Changing an antibody's interface with a putative viral peptidase

The target is a putative peptidase from a viral metagenome, and the sequence may represent just one domain.

Target sequence: MSLKREEFACKGKDCCGGQVILDSIFFAMLSRARVMADVPFVINSGYRCPKHNFKEGSTSLNHVSGRAADIKAEDNYTRGRILFGLYRTGFTRVGISKEKGFIHCDTMDEMESCWLY

Starting antibody Fv: VH: DVQLQESGPSLVKPSQTLSLTCSVTGDSVALNLWSWIRKFPGNRLEYMGYVNLGAITYYNPSLKSRISITRDTSKNQYYLDLNSVTTEDTATYYCANDFEGYWGQGTLVTVSA VL: DIVLTQSPATLSVTPGNSVSLSCRASQSVVKNLHWYQQKSHESPRLLIKAISTRMSGIPSRFSGSGSGTDFTLSINSVETEDFGMYFCQQESIYSITFGGGTKLEIK

Modelled complex:
């Protein structure tokens, strides 16, 4: 099952009404990663408009650029499969939250990194 | 319909660099993962490496620093360079998106003095 | 590297009979174990991905199974078009390797 752009819509309630800004290379990479991972990618957060991003307390513009997503990852198997797909398609920036059950990935022009929340 | 076609020399001398080109039609080189795989005499297959959408490469450790895989998205091509070849590099070379099942027809490269 | 050992090296079978081809891994493989067919003068063809997922257009007589280090490709009622080489492949974030192959030939 392929990812659709609407799954990345801003999820803020009183902001942009569900706008989608999504970088085409990022979307292609993530779409291919999902196929290679062979598990569902549930997009917890994709694009965030500036108003929603500020309301979430974020100081970064990763999600505002349409080059980032948070993917639901609540067990070890799913987390491993998602990471396999992300690295195989060329993601070099990945954040892992075990407590909140997600993996963040982005294609920002910043240093290669794997971090824990 | 995705098609891949290998091109390059069929004969290379030992110690030289083997250089091959894969021309891709029906898909964008920028938007997928592209591999080189070879088949030795005796029907043994070896996965040589790939270049992916993020332009990150994987190389088989047995090939170490001898191998380079690059791409040119404007020409919709990707390339194999294998330096310091020996007669043991004689093989049929395939370009592929093997995970999706697209393969070139293969090109036999003989390494001989 | 994960070494894949395929057995037997050659398997002779009369069309209509069923066969099983073995692939053993030197280390546990979770999901990324694939099977390829290569007939004479053709490029390899992906038959089965991820242990048991048959690719589109592959006849139902082909099936894959296994876990851990032991994997099997089964061909129920071999047809004359099935003769050729069969390879298993593993892919991990560290390496991608093929087995040595099994030649399936007419008895």
């Amino acid at each position: 099952m392929s990812l659709k752009r609407e799954e990345f819509a801003c999820k803020g309630k009183d902001c942009c009404g569900g706008q989608v800004i999504l970088d085409s290379i990022f979307f292609a990479m993530l779409s291919r990663a999902r196929v290679m991972a062979d598990v569902p990618f549930v997009i917890n957060s994709g694009y965030r408009c500036p108003k929603h991003n500020f309301k979430e307390g974020s100081t970064s513009l990763n999600h505002v650029s349409g080059r980032a997503a948070d993917i639901k990852a609540e067990d070890n198997y799913t987390r491993g499969r998602i990471l396999f797909g992300l690295y195989r398609t060329g993601f070099t920036r990945v954040g892992i939250s075990k407590e909140k059950g997600f993996i963040h990935c982005d294609t920002m022009d910043e240093m290669e990194s794997c971090w824990l929340y | 319909d995705v098609q891949l076609q290998e091109s390059g020399p069929s004969l290379v001398k030992p110690s030289q660099t083997l250089s091959l080109t894969c021309s891709v039609t029906g898909d964008s080189v920028a938007l997928n993962l592209w591999s080189w795989i070879r088949k030795f005499p005796g029907n043994r297959l070896e996965y040589m490496g790939y270049v992916n959408l993020g332009a990150i490469t994987y190389y088989n450790p047995s090939l170490k620093s001898r191998i380079s895989i690059t791409r040119d998205t404007s020409k919709n091509q990707y390339y194999l360079d294998l330096n310091s070849v020996t007669t043991e590099d004689t093989a049929t070379y395939y370009c592929a998106n093997d995970f999706e099942g697209y393969w070139g027809q293969g090109t036999l490269v003989t390494v001989s003095a | 590297d994960i070494v894949l050992t395929q057995s037997p090296a050659t398997l002779s079978v009369t069309p209509g009979n069923s066969v099983s081809l073995s692939c053993r891994a030197s280390q546990s493989v979770v999901k990324n174990l694939h099977w390829y067919q290569q007939k004479s003068h053709e490029s390899p063809r992906l038959l089965i991905k991820a242990i048991s997922t048959r690719m589109s257009g592959i006849p139902s007589r082909f099936s894959g199974s296994g876990s851990g280090t032991d994997f099997t490709l089964s061909i129920n009622s071999v047809e004359t078009e099935d003769f050729g080489m069969y390879f298993c492949q593993q892919e991990s974030i560290y390496s991608i390797t093929f087995g040595g192959g099994t030649k399936l030939e007419i008895k």

The prefixes H: and L: mark the antibody's heavy and light chains, and residues without a prefix belong to the target. Numbering is sequential along each chain. Every structure and binding outcome here is a prediction, with no experimental measurement behind it.

The site has a helical face, including M29, R32, M36, R81, F84, R88 and T89, bordered by a loop carrying G90 and T92. Initially, the heavy chain covers M29, R32, M36 and that loop, the light chain meets D38, R81 and F84, and both reach R88. Each candidate is built from and compared with the current lead, at first the starting antibody.

The first candidate, H:L33F + L:N32R, is predicted to impair binding severely. In the lead, H:L33 in CDR-H1 rests against M36 and R88, while L:N32 in CDR-L1 hydrogen-bonds to R81 and touches F84. The candidate has no reliable docked structure, but phenylalanine may crowd the first spot, and arginine may repel R81.

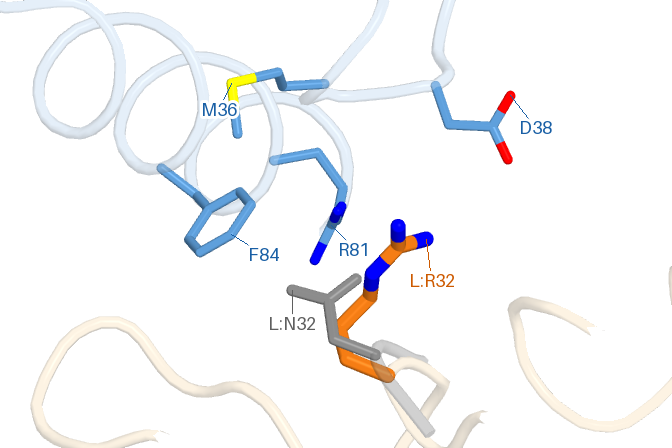
L:N32R near target M36, D38, R81 and F84, with the old side chain gray, the new one orange and target residues blue. Only one of the repeated predictions is pictured each time, with dashes for its possible hydrogen bonds; only those that persist from model to model count as bonds in the text.

With H:N52G + H:G54T, the modelled interaction gets much weaker. Both positions lie in CDR-H2, where H:N52 hydrogen-bonds to the R88 backbone and the backbone of H:G54 bonds to that of T89. The new arrangement is uncertain, though removing one side chain and adding a branched one nearby could reshape the loop.

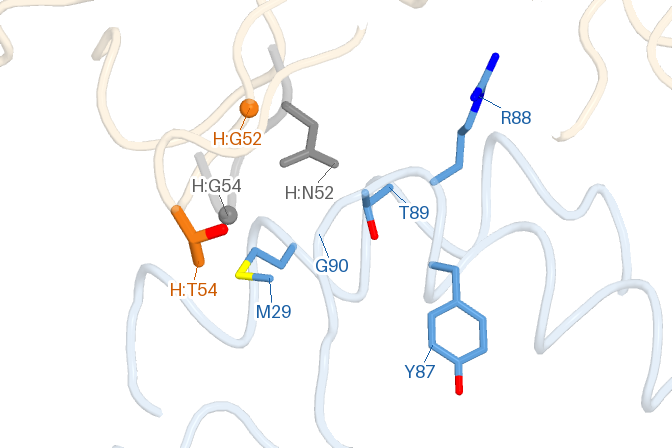
H:N52G and H:G54T beside target R88, T89 and G90.

H:L53Y + L:S92G comes out far behind in the prediction. H:L53 in CDR-H2 nestles among A28, M29, R32 and T89, and L:S92 in CDR-L3 bonds to R88 through its backbone. Tyrosine may fit the leucine's space poorly, but without a trustworthy complex the effects cannot be separated.

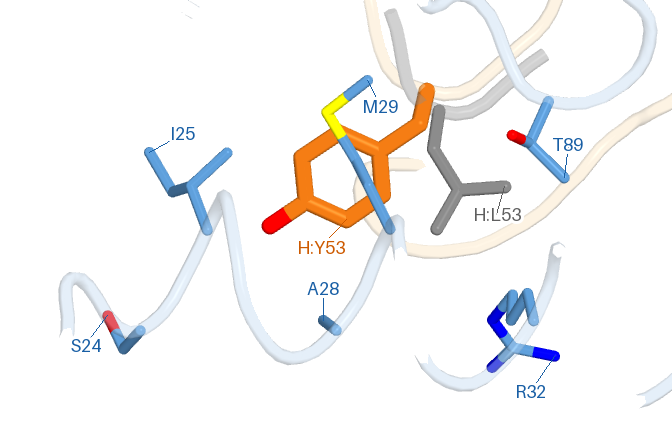
H:L53Y among target A28, M29, R32 and T89.

H:Y50K + H:L53N is computed to be strongly unfavorable. H:Y50 in CDR-H2 lies against R88 and hydrogen-bonds to it, so lysine would put a like charge beside that arginine. Asparagine offers less nonpolar surface than H:L53. Both explanations are inferences, since the candidate's placement is unresolved.

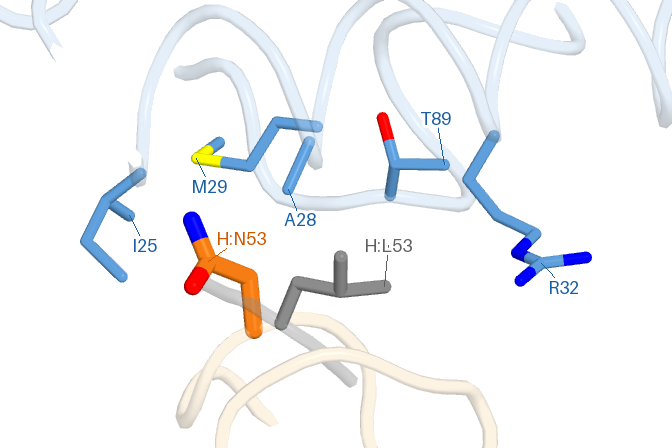
H:L53N overlaid on the earlier design's pose, near target A28, M29 and R32.

The pair H:N52S + L:V30G is predicted to weaken binding greatly, leaving no dependable binding geometry. Serine may fail to reproduce the asparagine's contacts with R88 and T89. L:V30 only grazes Y77, but glycine there could loosen CDR-L1.

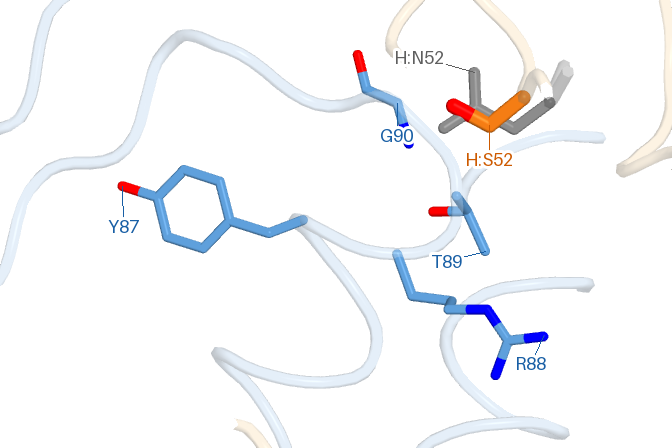
H:N52S beside target Y87, R88, T89 and G90.

For H:L33D + H:N52Q, the prediction is again much worse, and the docking is uncertain. Aspartate puts a charge where leucine covered M36, which is probably costly even with R88 nearby. Glutamine reaches farther than asparagine and may misplace the amide that bonded to the R88 backbone.

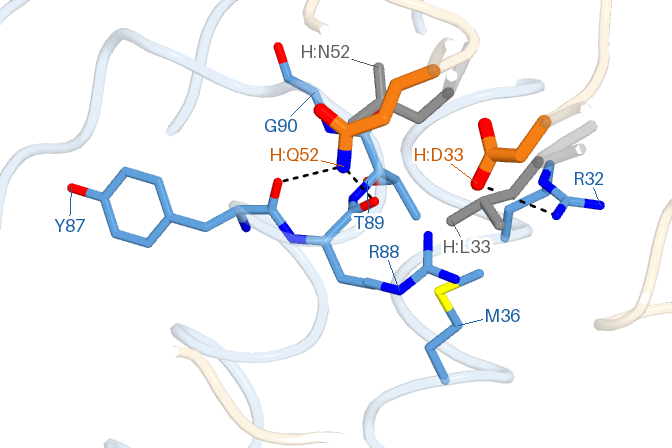
H:L33D and H:N52Q near target M36, R88 and T89.

H:L53P + L:I93P is computed to be highly unfavorable. It replaces the leucine lying against A28 and M29 and the CDR-L3 isoleucine lying against F84. No convincing complex emerges, and proline could both reduce these nonpolar contacts and distort the loops.

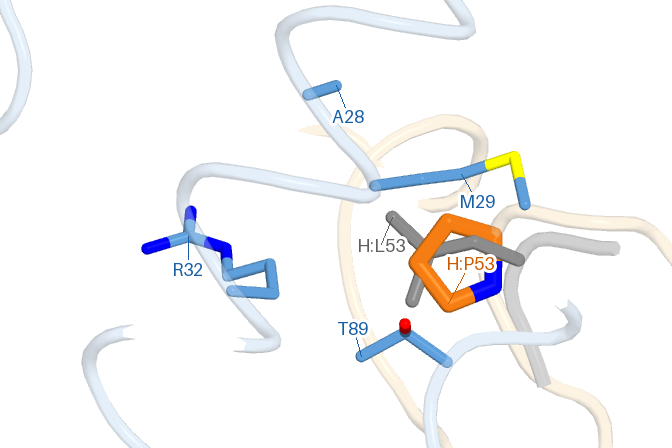
H:L53P facing target A28, M29, R32 and T89.

The modelled interaction becomes far weaker with H:N52D + H:E100S. Aspartate lacks the hydrogen-bond donor of the asparagine at the R88 backbone, and serine cannot keep the salt bridge from H:E100 in CDR-H3 to R32. With the structure in doubt, neither loss can be singled out.

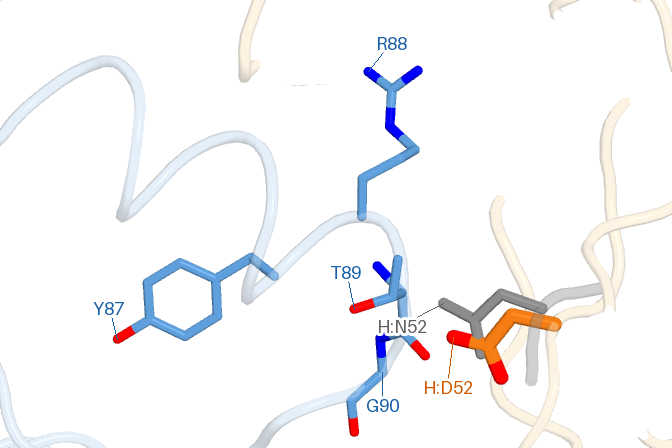
H:N52D overlaid on the earlier design's pose, beside target R88 and T89.

H:G54R + H:I56R is predicted to improve binding and becomes the current lead. Position 54 trades its backbone bond with T89 for side-chain contact with M29 and G90. In the same loop, H:I56 touched G90 and T92, whereas H:R56 hydrogen-bonds to the E110 backbone and forms a salt bridge with E112. Long, positive side chains seem suited to this acidic edge of the site, although the two changes share the credit.

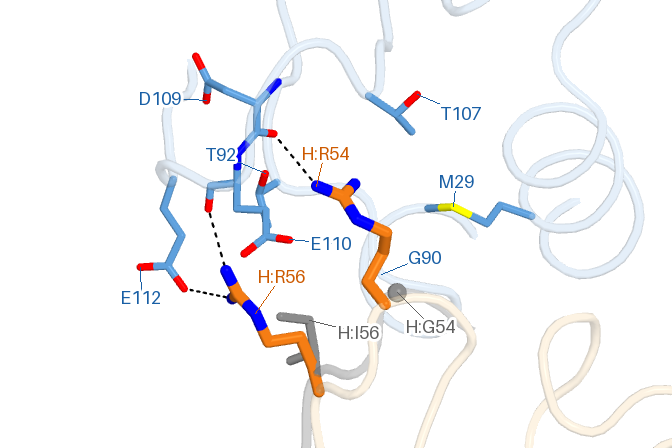
H:G54R and H:I56R with target M29, G90, T92, E110 and E112.

H:E100H + L:T53V leaves predicted binding about the same, so the lead stands. Histidine gives up the salt bridge to R32 and finds no steady partner, while L:53 in CDR-L2 only brushes D38 as either residue. The bridge appears dispensable here, perhaps offset by new contacts such as H:R54 bonding to the G90 backbone.

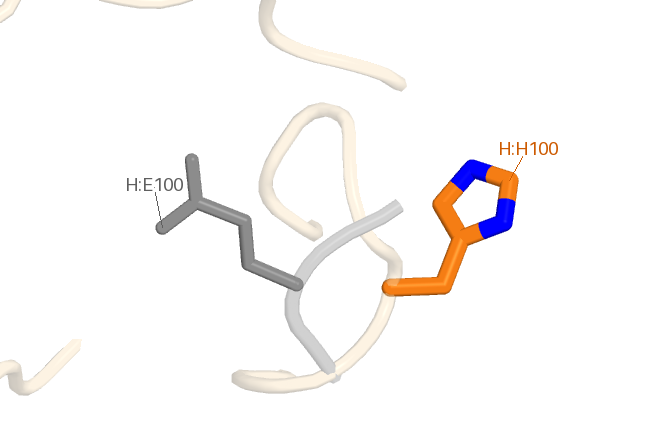
H:E100H, with the old binder overlaid on the new pose and no target residue close enough to draw.

H:R54H + L:E91Q comes out behind in the prediction. Histidine bonds to the G90 backbone but loses the arginine's contact with M29. In CDR-L3, L:E91 touched F84 and formed a salt bridge with R88, while glutamine makes just a hydrogen bond to R88. Losing that charge pairing is a plausible cost.

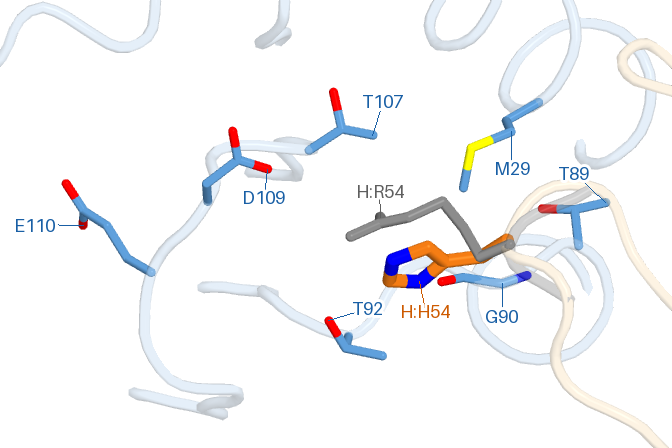
H:R54H near target M29, G90, D109 and E110.

H:L33R + H:R54I is predicted to impair binding drastically. H:L33 now sits against R32 and M36, an unwelcoming place for another positive charge. Isoleucine is shorter than the arginine that met M29 and G90, and is uncharged. The candidate cannot be placed reliably, so these causes remain tentative.

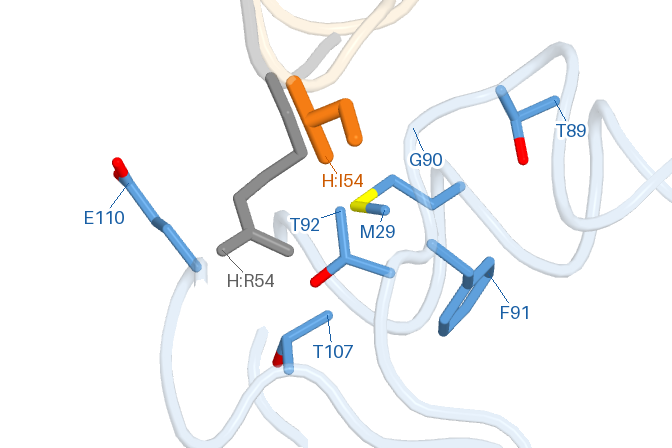
H:R54I overlaid on the earlier design's pose, near target M29, G90 and T107.

With H:R54Y + H:F99H, the modelled interaction gets weaker. Tyrosine still meets M29 and G90, and histidine in CDR-H3 still meets M36, although H:L31 loses I25 and H:L33 loses R32. Keeping a partner may not be enough, since histidine is more polar than phenylalanine and tyrosine lacks arginine's charge.

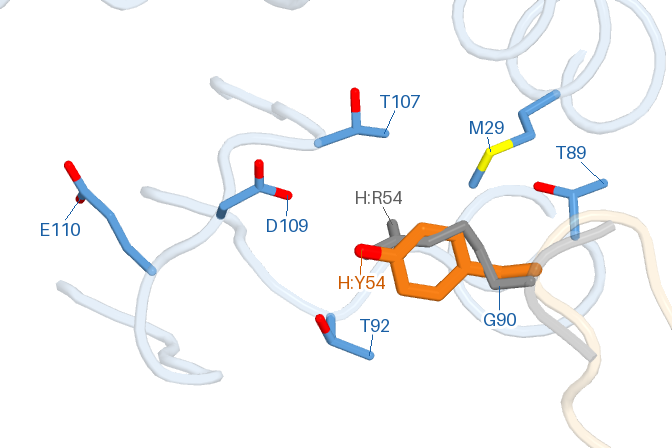
H:R54Y near target M29, G90 and T107.

H:N52T + L:K31F is computed to be favorable and takes over as the current lead. Threonine keeps contact with T89, and the hydrogen bond to the R88 backbone now comes from H:Y50. In CDR-L1, L:F31 gives up lysine's salt bridge to D38, but lies against F84 and bonds to R81 through its backbone. Aromatic contact may be worth more here than the charge pair. Position 52 can evidently change, at least in this combination.

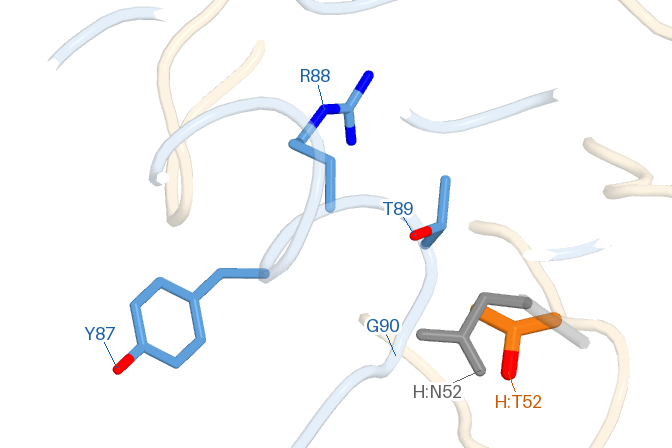
H:N52T beside target Y87, R88, T89 and G90.

H:G101Y + L:S92G is predicted to strengthen binding and is carried forward. Position 101 in CDR-H3 has no steady target contact before or after, and L:92 only skims F84 and R88 in both designs. Elsewhere, H:D98 gains a salt bridge to R88, and the backbone of H:L31 bonds to R32 as H:N32 loses its hold there. Direct contacts do not explain the gain, which may come from loop repositioning. L:S92G, earlier part of a poor pair, is acceptable in this setting.

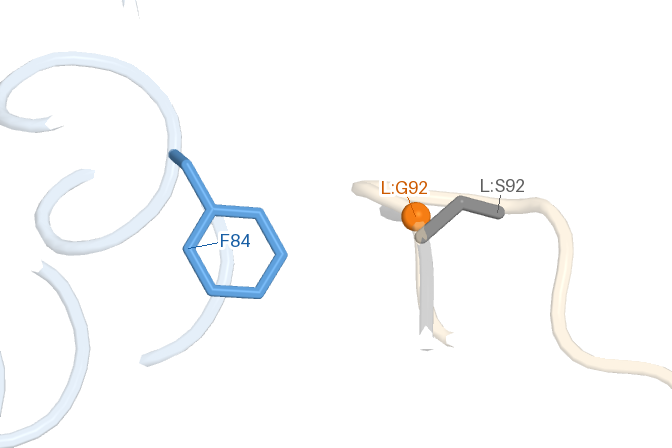
L:S92G near target F84.

H:N32E + H:R54I is computed to be unfavorable. Glutamate in CDR-H1 turns a marginal contact with R32 into a salt bridge. Isoleucine keeps M29 and removes a positive charge near R67, but loses the arginine's contacts with I25 and T107. That lost reach may outweigh the better charge pairing.

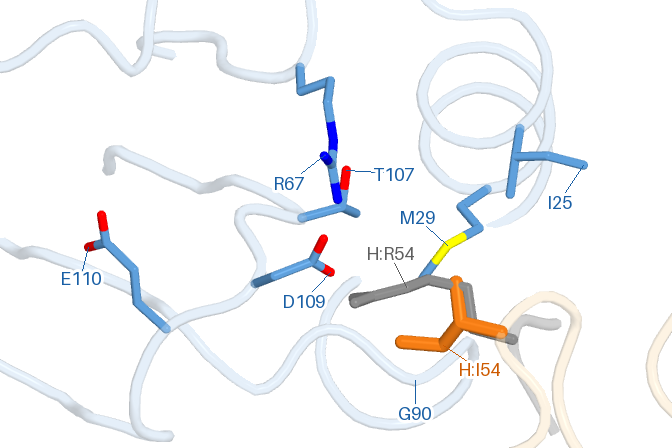
H:R54I among target I25, M29, R67 and T107.

H:N32Y + H:L53Y is predicted to weaken binding. H:Y32 spreads over M29, R32 and T89, much more than asparagine did, while H:Y53 leaves A28 and R32 for I25 and T107, keeping M29. Despite a new salt bridge from H:D27 to R32, the H:L31 bond to R32, the H:Y50 bond to the R88 backbone and the H:L33 contact with M36 disappear. The two rings seem to displace useful interactions.

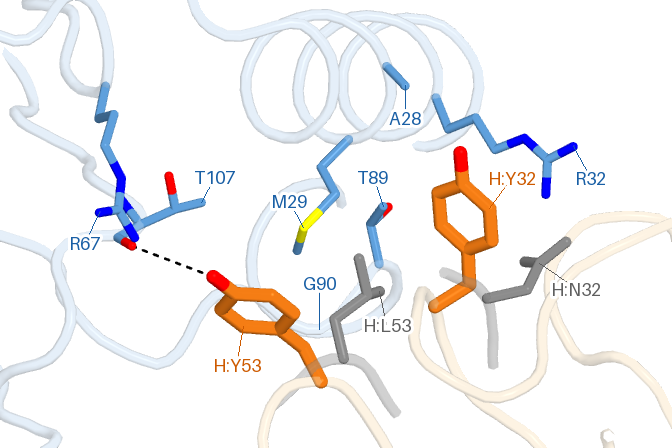
H:N32Y and H:L53Y near target A28, M29, R32 and T107, with the old binder overlaid on the new pose.

H:L31I + H:D98S falls far behind in the prediction. Isoleucine in CDR-H1 preserves the backbone bond to R32, but serine in CDR-H3 loses the R88 salt bridge and makes no steady contact. H:L33 also leaves M36, while H:R54 gains a salt bridge to D109. Losing the aspartate is the likelier cause, though it is not tested alone.

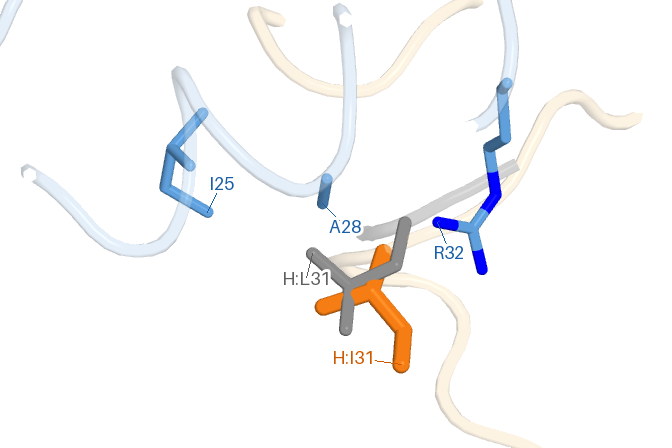
H:L31I near target I25, A28 and R32.

The best design therefore carries H:N52T + H:G54R + H:I56R + H:G101Y + L:K31F + L:S92G. It is predicted to bind far better than the starting antibody, with a confidently modelled interface.

Final antibody Fv: VH: DVQLQESGPSLVKPSQTLSLTCSVTGDSVALNLWSWIRKFPGNRLEYMGYVTLRARTYYNPSLKSRISITRDTSKNQYYLDLNSVTTEDTATYYCANDFEYYWGQGTLVTVSA VL: DIVLTQSPATLSVTPGNSVSLSCRASQSVVFNLHWYQQKSHESPRLLIKAISTRMSGIPSRFSGSGSGTDFTLSINSVETEDFGMYFCQQEGIYSITFGGGTKLEIK

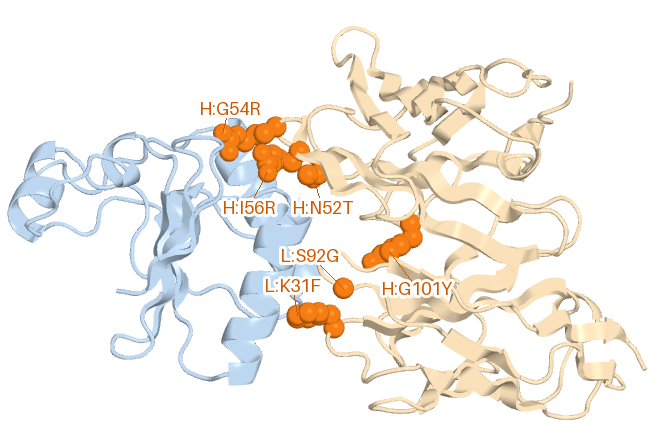
The whole final complex, with the target pale blue, the binder pale orange and side chains that differ from the start as orange spheres.

The predictions favor surrounding R88 with acidic side chains at H:98 and L:91 and a hydrogen-bonding tyrosine at H:50. They favor nonpolar cover for the helices: leucine at H:53 against A28 and M29, H:L33 and H:F99 against M36, and L:F31 and L:I93 against F84. At the edge, they favor long arginines, with H:R54 reaching I25, M29 and T107 and H:R56 pairing with E112. Threonine at H:52 fits against T89, and L:N32 supplies a hydrogen bond to R81.

The predictions disfavor candidates that remove the acids beside R88, put positive charges at H:33, H:50 or L:32, replace H:L53 with a ring or polar group, or exchange H:R54 for an uncharged residue. Salt bridges to R32 and D38 appear less important. Because every change comes paired with another, these preferences are inferred from combinations.